# Mutating a minibinder against a Nitrobacter OmpA-like domain-containing protein

The target is an OmpA-like domain-containing protein from unclassified Nitrobacter.

Target sequence, possibly a single domain: MAALLKSNPTLKIFIIGHTDGKGEFEYNIKLSGKRATAVAIVLTKDHEISAARIITRGLGPLAPVATNRTEDGREKNRRVELVEQ

Starting binder: SVYDRLQIRVNVVYKDGSTDEIEGRRPYYVVEEIIAFLASVAKDIVKLTIIMPLKPEDEDDDDDDEELTEEDYEEFEKAYPKITAAAIAVVLQ

In silico complex, binder last:
Amino acid sequence: MAALLKSNPTLKIFIIGHTDGKGEFEYNIKLSGKRATAVAIVLTKDHEISAARIITRGLGPLAPVATNRTEDGREKNRRVELVEQ
Amino acid sequence: SVYDRLQIRVNVVYKDGSTDEIEGRRPYYVVEEIIAFLASVAKDIVKLTIIMPLKPEDEDDDDDDEELTEEDYEEFEKAYPKITAAAIAVVLQ
């Protein structure tokens, strides 16, 4: 009984999708959001993570971590991130 | 399966600002070891990144490697939510 209350799962988590810089901007925004949402669905259905904890966003190419001028950099930008609030 | 040919990379950032990058080499050996590693350090992680092996747009250089087909990339597109969610769930639990 009290163990569920002691494990306070109300902090938000962010699942953030990213693309490389190739292709249409609005397409990449939608694609990255769809990918983040697909992950969130599996988390709620398969892993007992409350949907109320999860915030998904697609940032498309807006937050690169490497250059988009090379394939090596683009590969690093094609990612999904988990960030705790 | 596509898991045998695609390399999954995972980057973690810890509370002290240090980082690790862990690569998968074979599907179930590496995925299972990545999951076990994440479980062992989950309380110290502030950021988890899963790098998705998406189809490169200019991949027509053929060396001795087998080219991945369009269907191989489609299979990975279907699989990544489960792999990614499993890694995330371990960190959250």

All structures and binding outcomes here come from computation rather than measurement.

1. When K82R+A85V+I88L is applied to the starting binder, the first parent, predicted binding weakens sharply. On the binder's helix, R82 gains a salt bridge to target D46 and V85 reaches target H47, but L88 trades target L43 for M1. Branched valine may fit poorly where alanine sat, though no mutation is isolated. The parent stays.

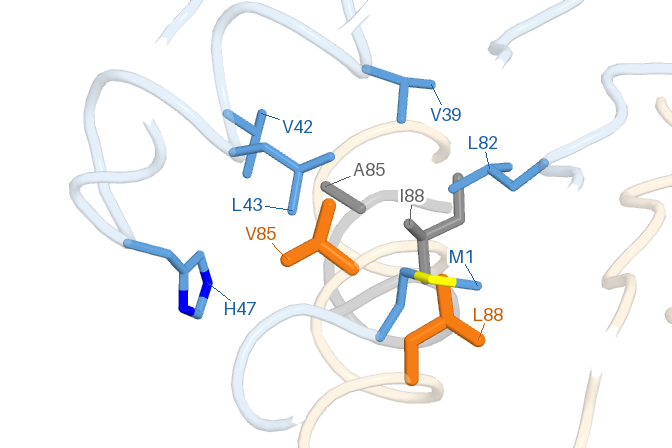
A85V+I88L near target V42, L43, H47 and L82, with old side chains gray, new ones orange and target residues blue. Throughout, dashed lines are the polar contacts of just the one model drawn; the text counts only contacts that most of the models share.

2. The binder is changed by K47R+I51V+L92M, with no net effect on predicted binding, so the parent stays. Binder position 47 loses its salt bridge to target E81, while binder T49 gains a hydrogen bond there, perhaps compensating. M92 keeps a hydrophobic side chain against target I13 and I49.

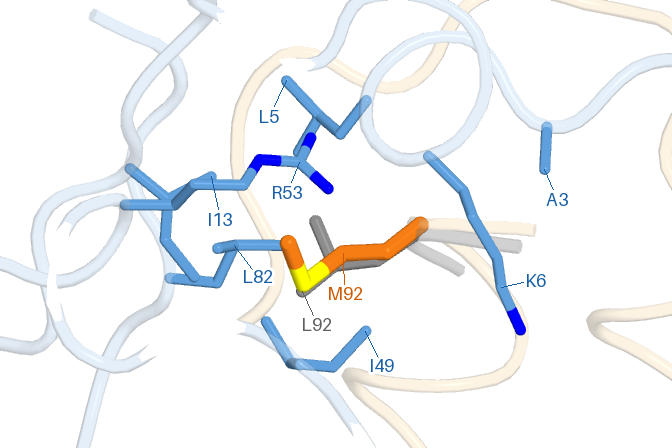
L92M near target I13, I49 and L82.

3. Expected consequence of I51L+I88V: preserved binding, and the same parent. Strand position 51 moves from target E75 to K76. The shorter V88 still reaches target L43 and L82, which may explain why trimming it costs little.

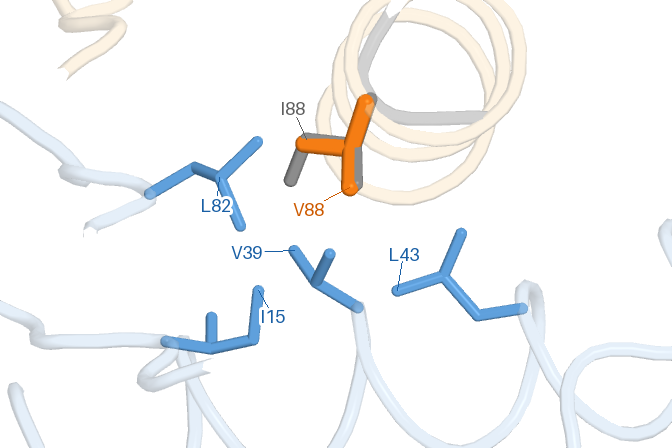
I88V near target I15, V39, L43 and L82.

4. For I51K+L92R, the predicted outcome is a large loss of affinity, and the candidate is dropped. The binder shifts, K51 only grazes the target, and R92 loses the hold leucine had on target I13, I49 and L82. That hydrophobic patch probably disfavors a charge, although lysine near target K76, R78 and R79 could also hurt.

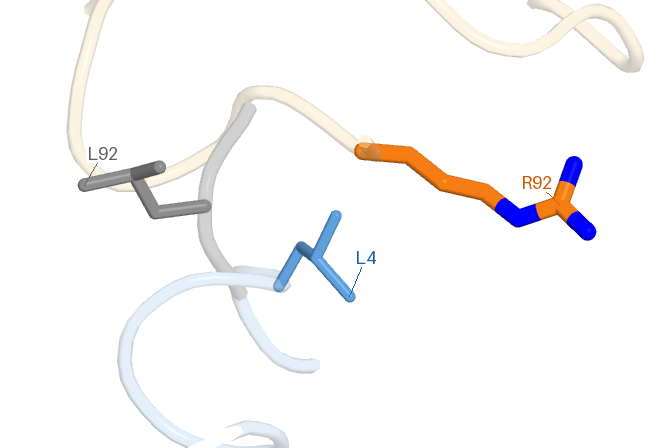
L92R near target L4, with the old binder laid onto the new pose.

5. R9P+L48S+D58E yields a looser binder in the prediction and is discarded. Binder positions 9 and 58 lose their salt bridges to target E75 and K22. S48 keeps the backbone hydrogen bond to target L82 but loses leucine's packing. Proline also suits strands poorly, so several causes are plausible.

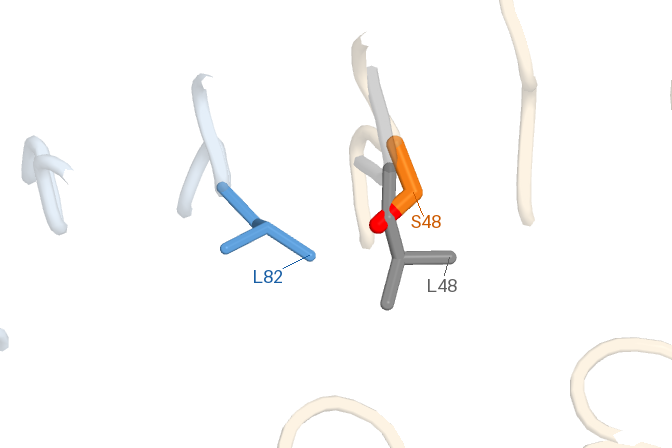
L48S beside target L82.

6. After K47Q+L48F+Q93N, modelled binding deteriorates, so the parent stays. Q47 replaces the salt bridge to target E81 with a hydrogen bond, and N93 meets target M1. F48 still lies against target L82, but binder L92 loses target I49 and L82, suggesting that the ring disturbs nearby packing.

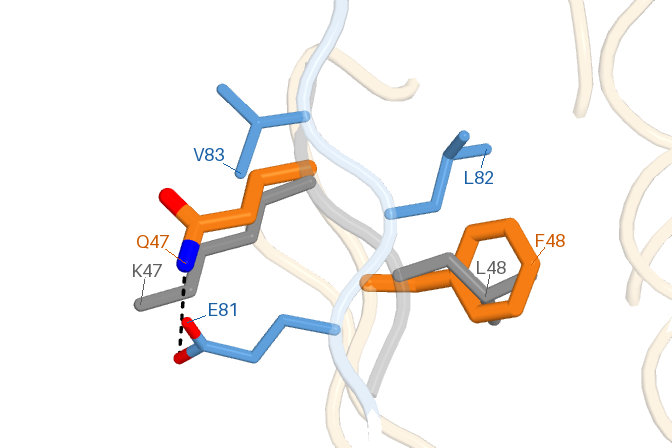
K47Q+L48F beside target E81, L82 and V83.

7. With L48F+I50V applied, binding should weaken, and neither mutation is kept. Both strand residues retain their backbone hydrogen bonds, to target L82 and V80 respectively. Binder L92 again loses target L82, so intact strand pairing seems insufficient when the side chains around it fit differently.

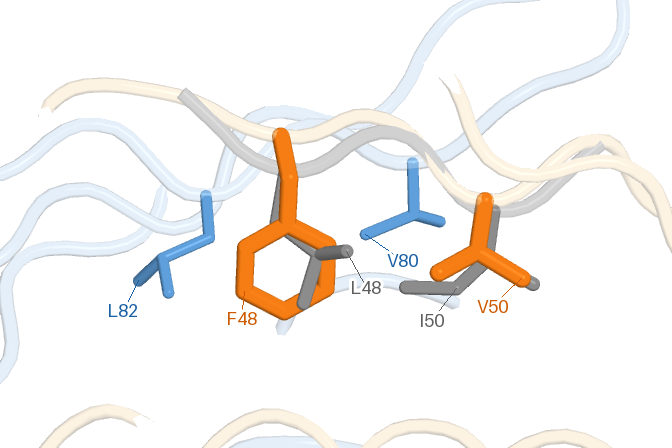
L48F+I50V beside target V80 and L82.

8. The binder takes L48V+T49I+M52D, and severe impairment of predicted binding follows. V48 and I49 keep their positions' contacts, while D52 exchanges methionine's packing against target R35 for a salt bridge. Binder K47 loses its bridge to target E81. The new charge pair may not repay those losses. The parent stays.

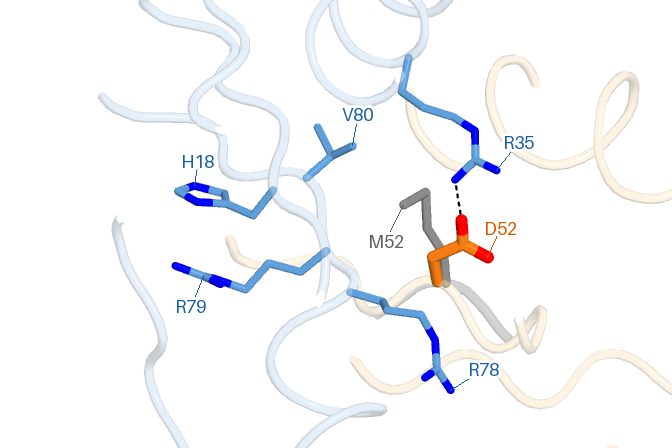
M52D near target R35, R78 and V80.

9. Computed consequence of E57L+L92M: binding is preserved, and the parent is retained. Loop position 57 lets go of target K22, suggesting that this contact matters little. M92 covers target I13, I49 and L82 as leucine did, consistent with their similar size and hydrophobicity.

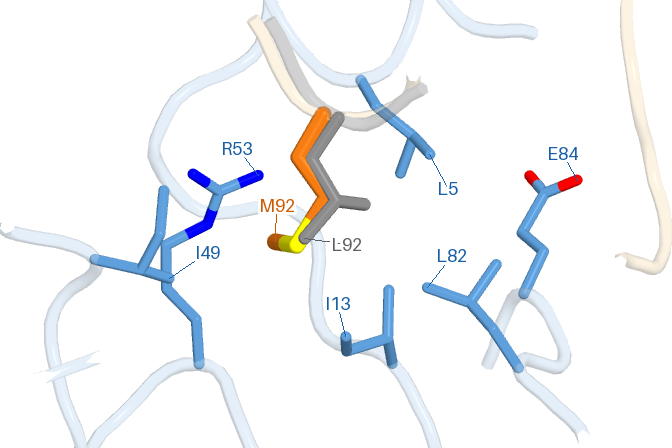
L92M among target L5, I13, I49 and L82.

10. For E57P+T84F+L92A, the prediction is a loss of affinity, so the candidate is dropped. P57 leaves target K22, and F84 keeps threonine's contacts with target V39 and V80. A92 no longer reaches target I13, I49 or L82, making that uncovered patch the likeliest cause.

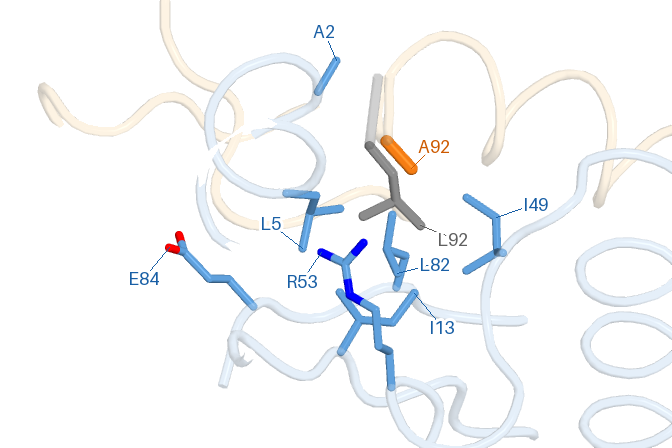
L92A near target L5, I13, I49 and L82.

11. L48H+E77Y is predicted to yield a much looser binder and is discarded. On the helix, Y77 cannot replace glutamate's salt bridge to target R35. H48 still contacts target L82, but sets a polar ring against a hydrophobic side chain. Either could account for the drop.

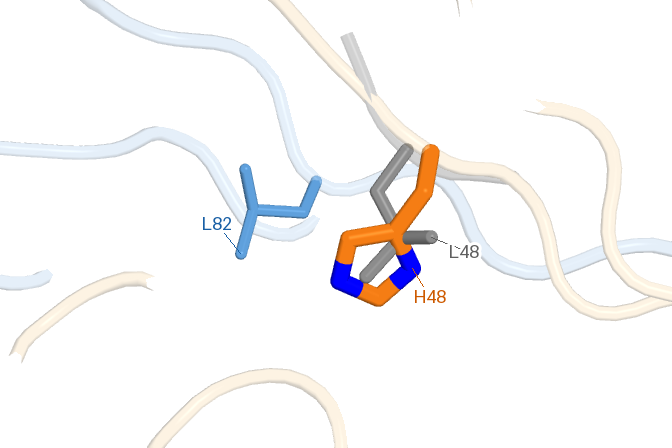
L48H beside target L82.

12. After R9K+D58Y+A85Y, predicted binding deteriorates badly, and the parent stays. The binder cannot be placed reliably, so there are no new contacts to interpret. In the parent, R9 and D58 form salt bridges, and A85 sits against target V42 and L43, where tyrosine may simply be too large.

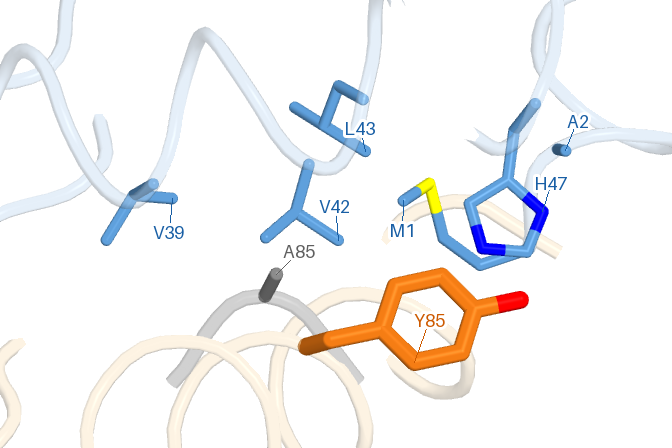
A85Y with target V39, V42, L43 and H47.

13. When Y80H+A86L is applied, binding should persist about unchanged, and the parent is retained. H80 gives up tyrosine's packing against target R35 and V39 and its hydrogen bond to the R35 backbone. Further along the helix, L86 picks up target M1 and H47, possibly offsetting the loss.

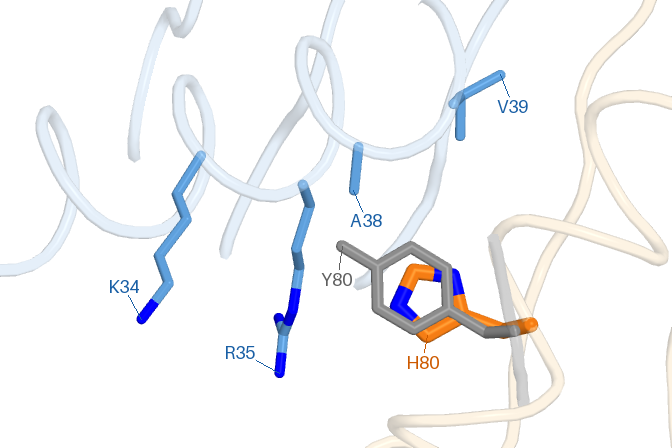
Y80H near target R35, A38 and V39.

14. The binder is changed by L48F+L54N+I88V, and predicted binding is strongly impaired. N54 loses leucine's packing against target R35 and R78, while F48 again coincides with binder L92 leaving target L82. V88 keeps its contacts and is tolerated in candidate 3, so the strand mutations look more suspect. None is kept.

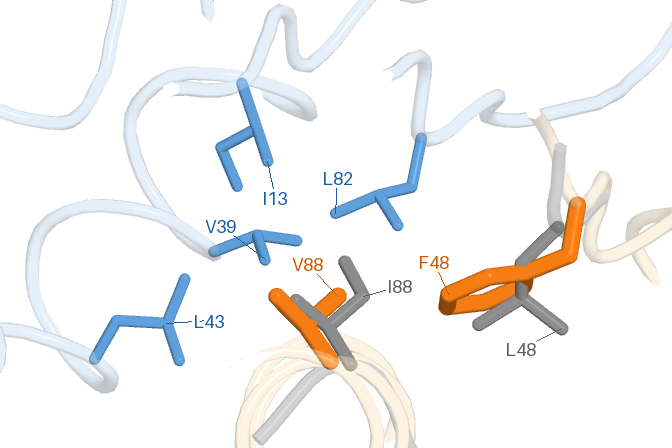
L48F+I88V near target I13, V39, L43 and L82.

15. Predicted consequence of I51S+I88F: strengthened binding, making this candidate the parent. F88 retains target L43 and L82 and extends to V39, V80 and E81, while S51 only brushes the surface around target E75. The ring plausibly fills the hydrophobic space between the target's helix and strand better, though the two mutations are not separated.

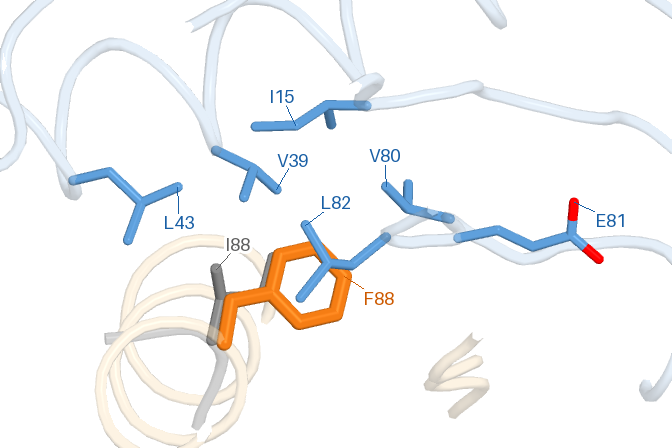
I88F among target I15, V39, L43, V80 and L82.

16. For P53S+D60E+D62E, the predicted outcome is a gain of affinity, and all three carry forward into the new parent. S53 only skims target E75 and R78, and loop residues E60 and E62 make no lasting contact, so their own contacts do not explain it. The effect may be indirect: the binder shifts, and its K55 gains a salt bridge to target E75.

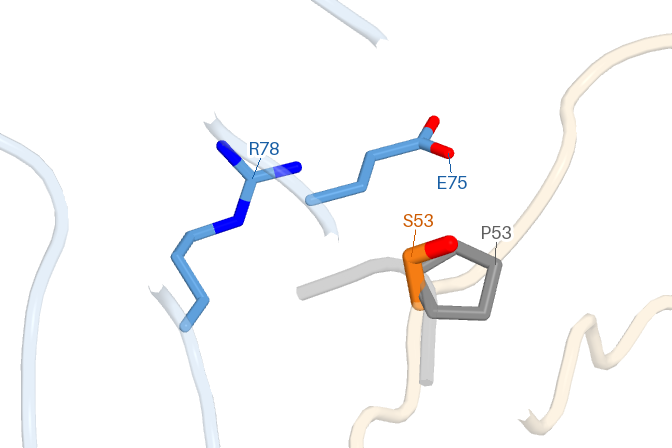
P53S near target E75 and R78.

17. S53A+T84I+F88M yields a binder computed to be equivalent to the parent, which stays. A53 makes no stable contact, and I84 keeps target V39 and V80. M88 still reaches target I15, L43, V80 and L82, suggesting that hydrophobic reach matters more here than aromaticity.

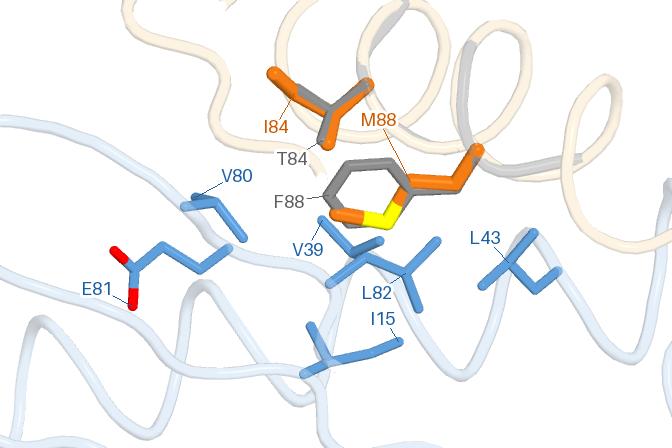
T84I+F88M near target I15, V39, L43, V80 and L82.

18. After R9L+I45V, expected binding remains comparable, and the parent is kept. L9 loses the salt bridge to target E75 but still rests against target K76, while V45 remains peripheral. The bridge looks dispensable here, perhaps because binder K55 also pairs with that glutamate.

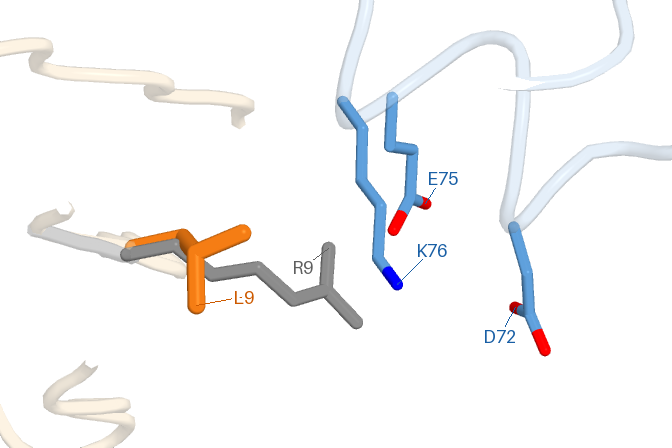
R9L near target D72, E75 and K76.

19. With K82R+T84I applied, binding should stay about the same, so neither is adopted. R82, like the lysine before it, hardly reaches target V42. I84 meets target V39 and V80 as threonine does, so either branched side chain appears to serve.

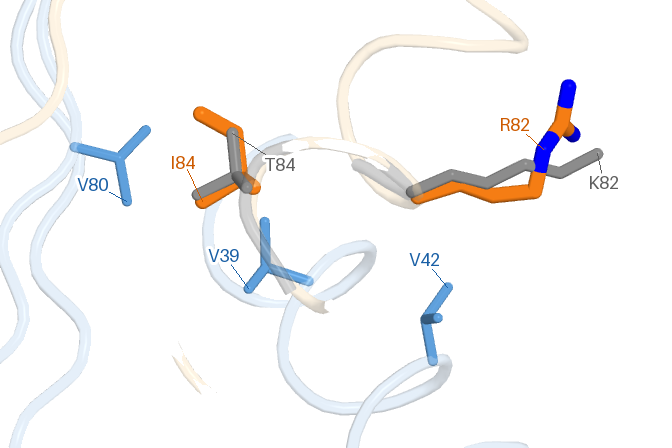
K82R+T84I near target V39, V42 and V80.

The best design overall is candidate 16, which carries I51S+P53S+D60E+D62E+I88F and is predicted to bind better than the start, with a confidently modelled interface.

Final binder: SVYDRLQIRVNVVYKDGSTDEIEGRRPYYVVEEIIAFLASVAKDIVKLTISMSLKPEDEEDEDDDEELTEEDYEEFEKAYPKITAAAFAVVLQ

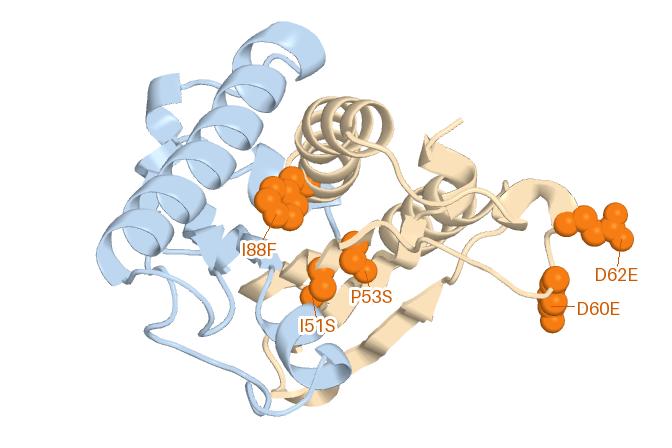
The final complex, with the target pale blue, the binder pale orange and side chains that differ from the start as orange spheres.

The predictions favor a binder that pairs a strand with the target's strand and lays a helix over the adjoining hydrophobic surface. Binder V46, L48 and I50 make backbone hydrogen bonds to target E84, L82 and V80. Leucine looks best at 48: every candidate with S, F, V or H there fares worse, although each carries other mutations.

On the binder's helix, the predictions favor a long or bulky hydrophobic residue, F or M, at 88 to span target L43, V80 and L82. They favor L or M at 92 against target I13 and I49, and a small alanine at 85 against target V42 and L43. Position 84 accepts T or I. Among the salt bridges, binder E77 to target R35 seems worth keeping, while those from binder 9 and 47 can be lost when other polar contacts are present.

With the caveat that mutations always come in combination, the predictions argue against added bulk at binder 85, arginine or alanine at 92, and polar replacements for M52 or L54.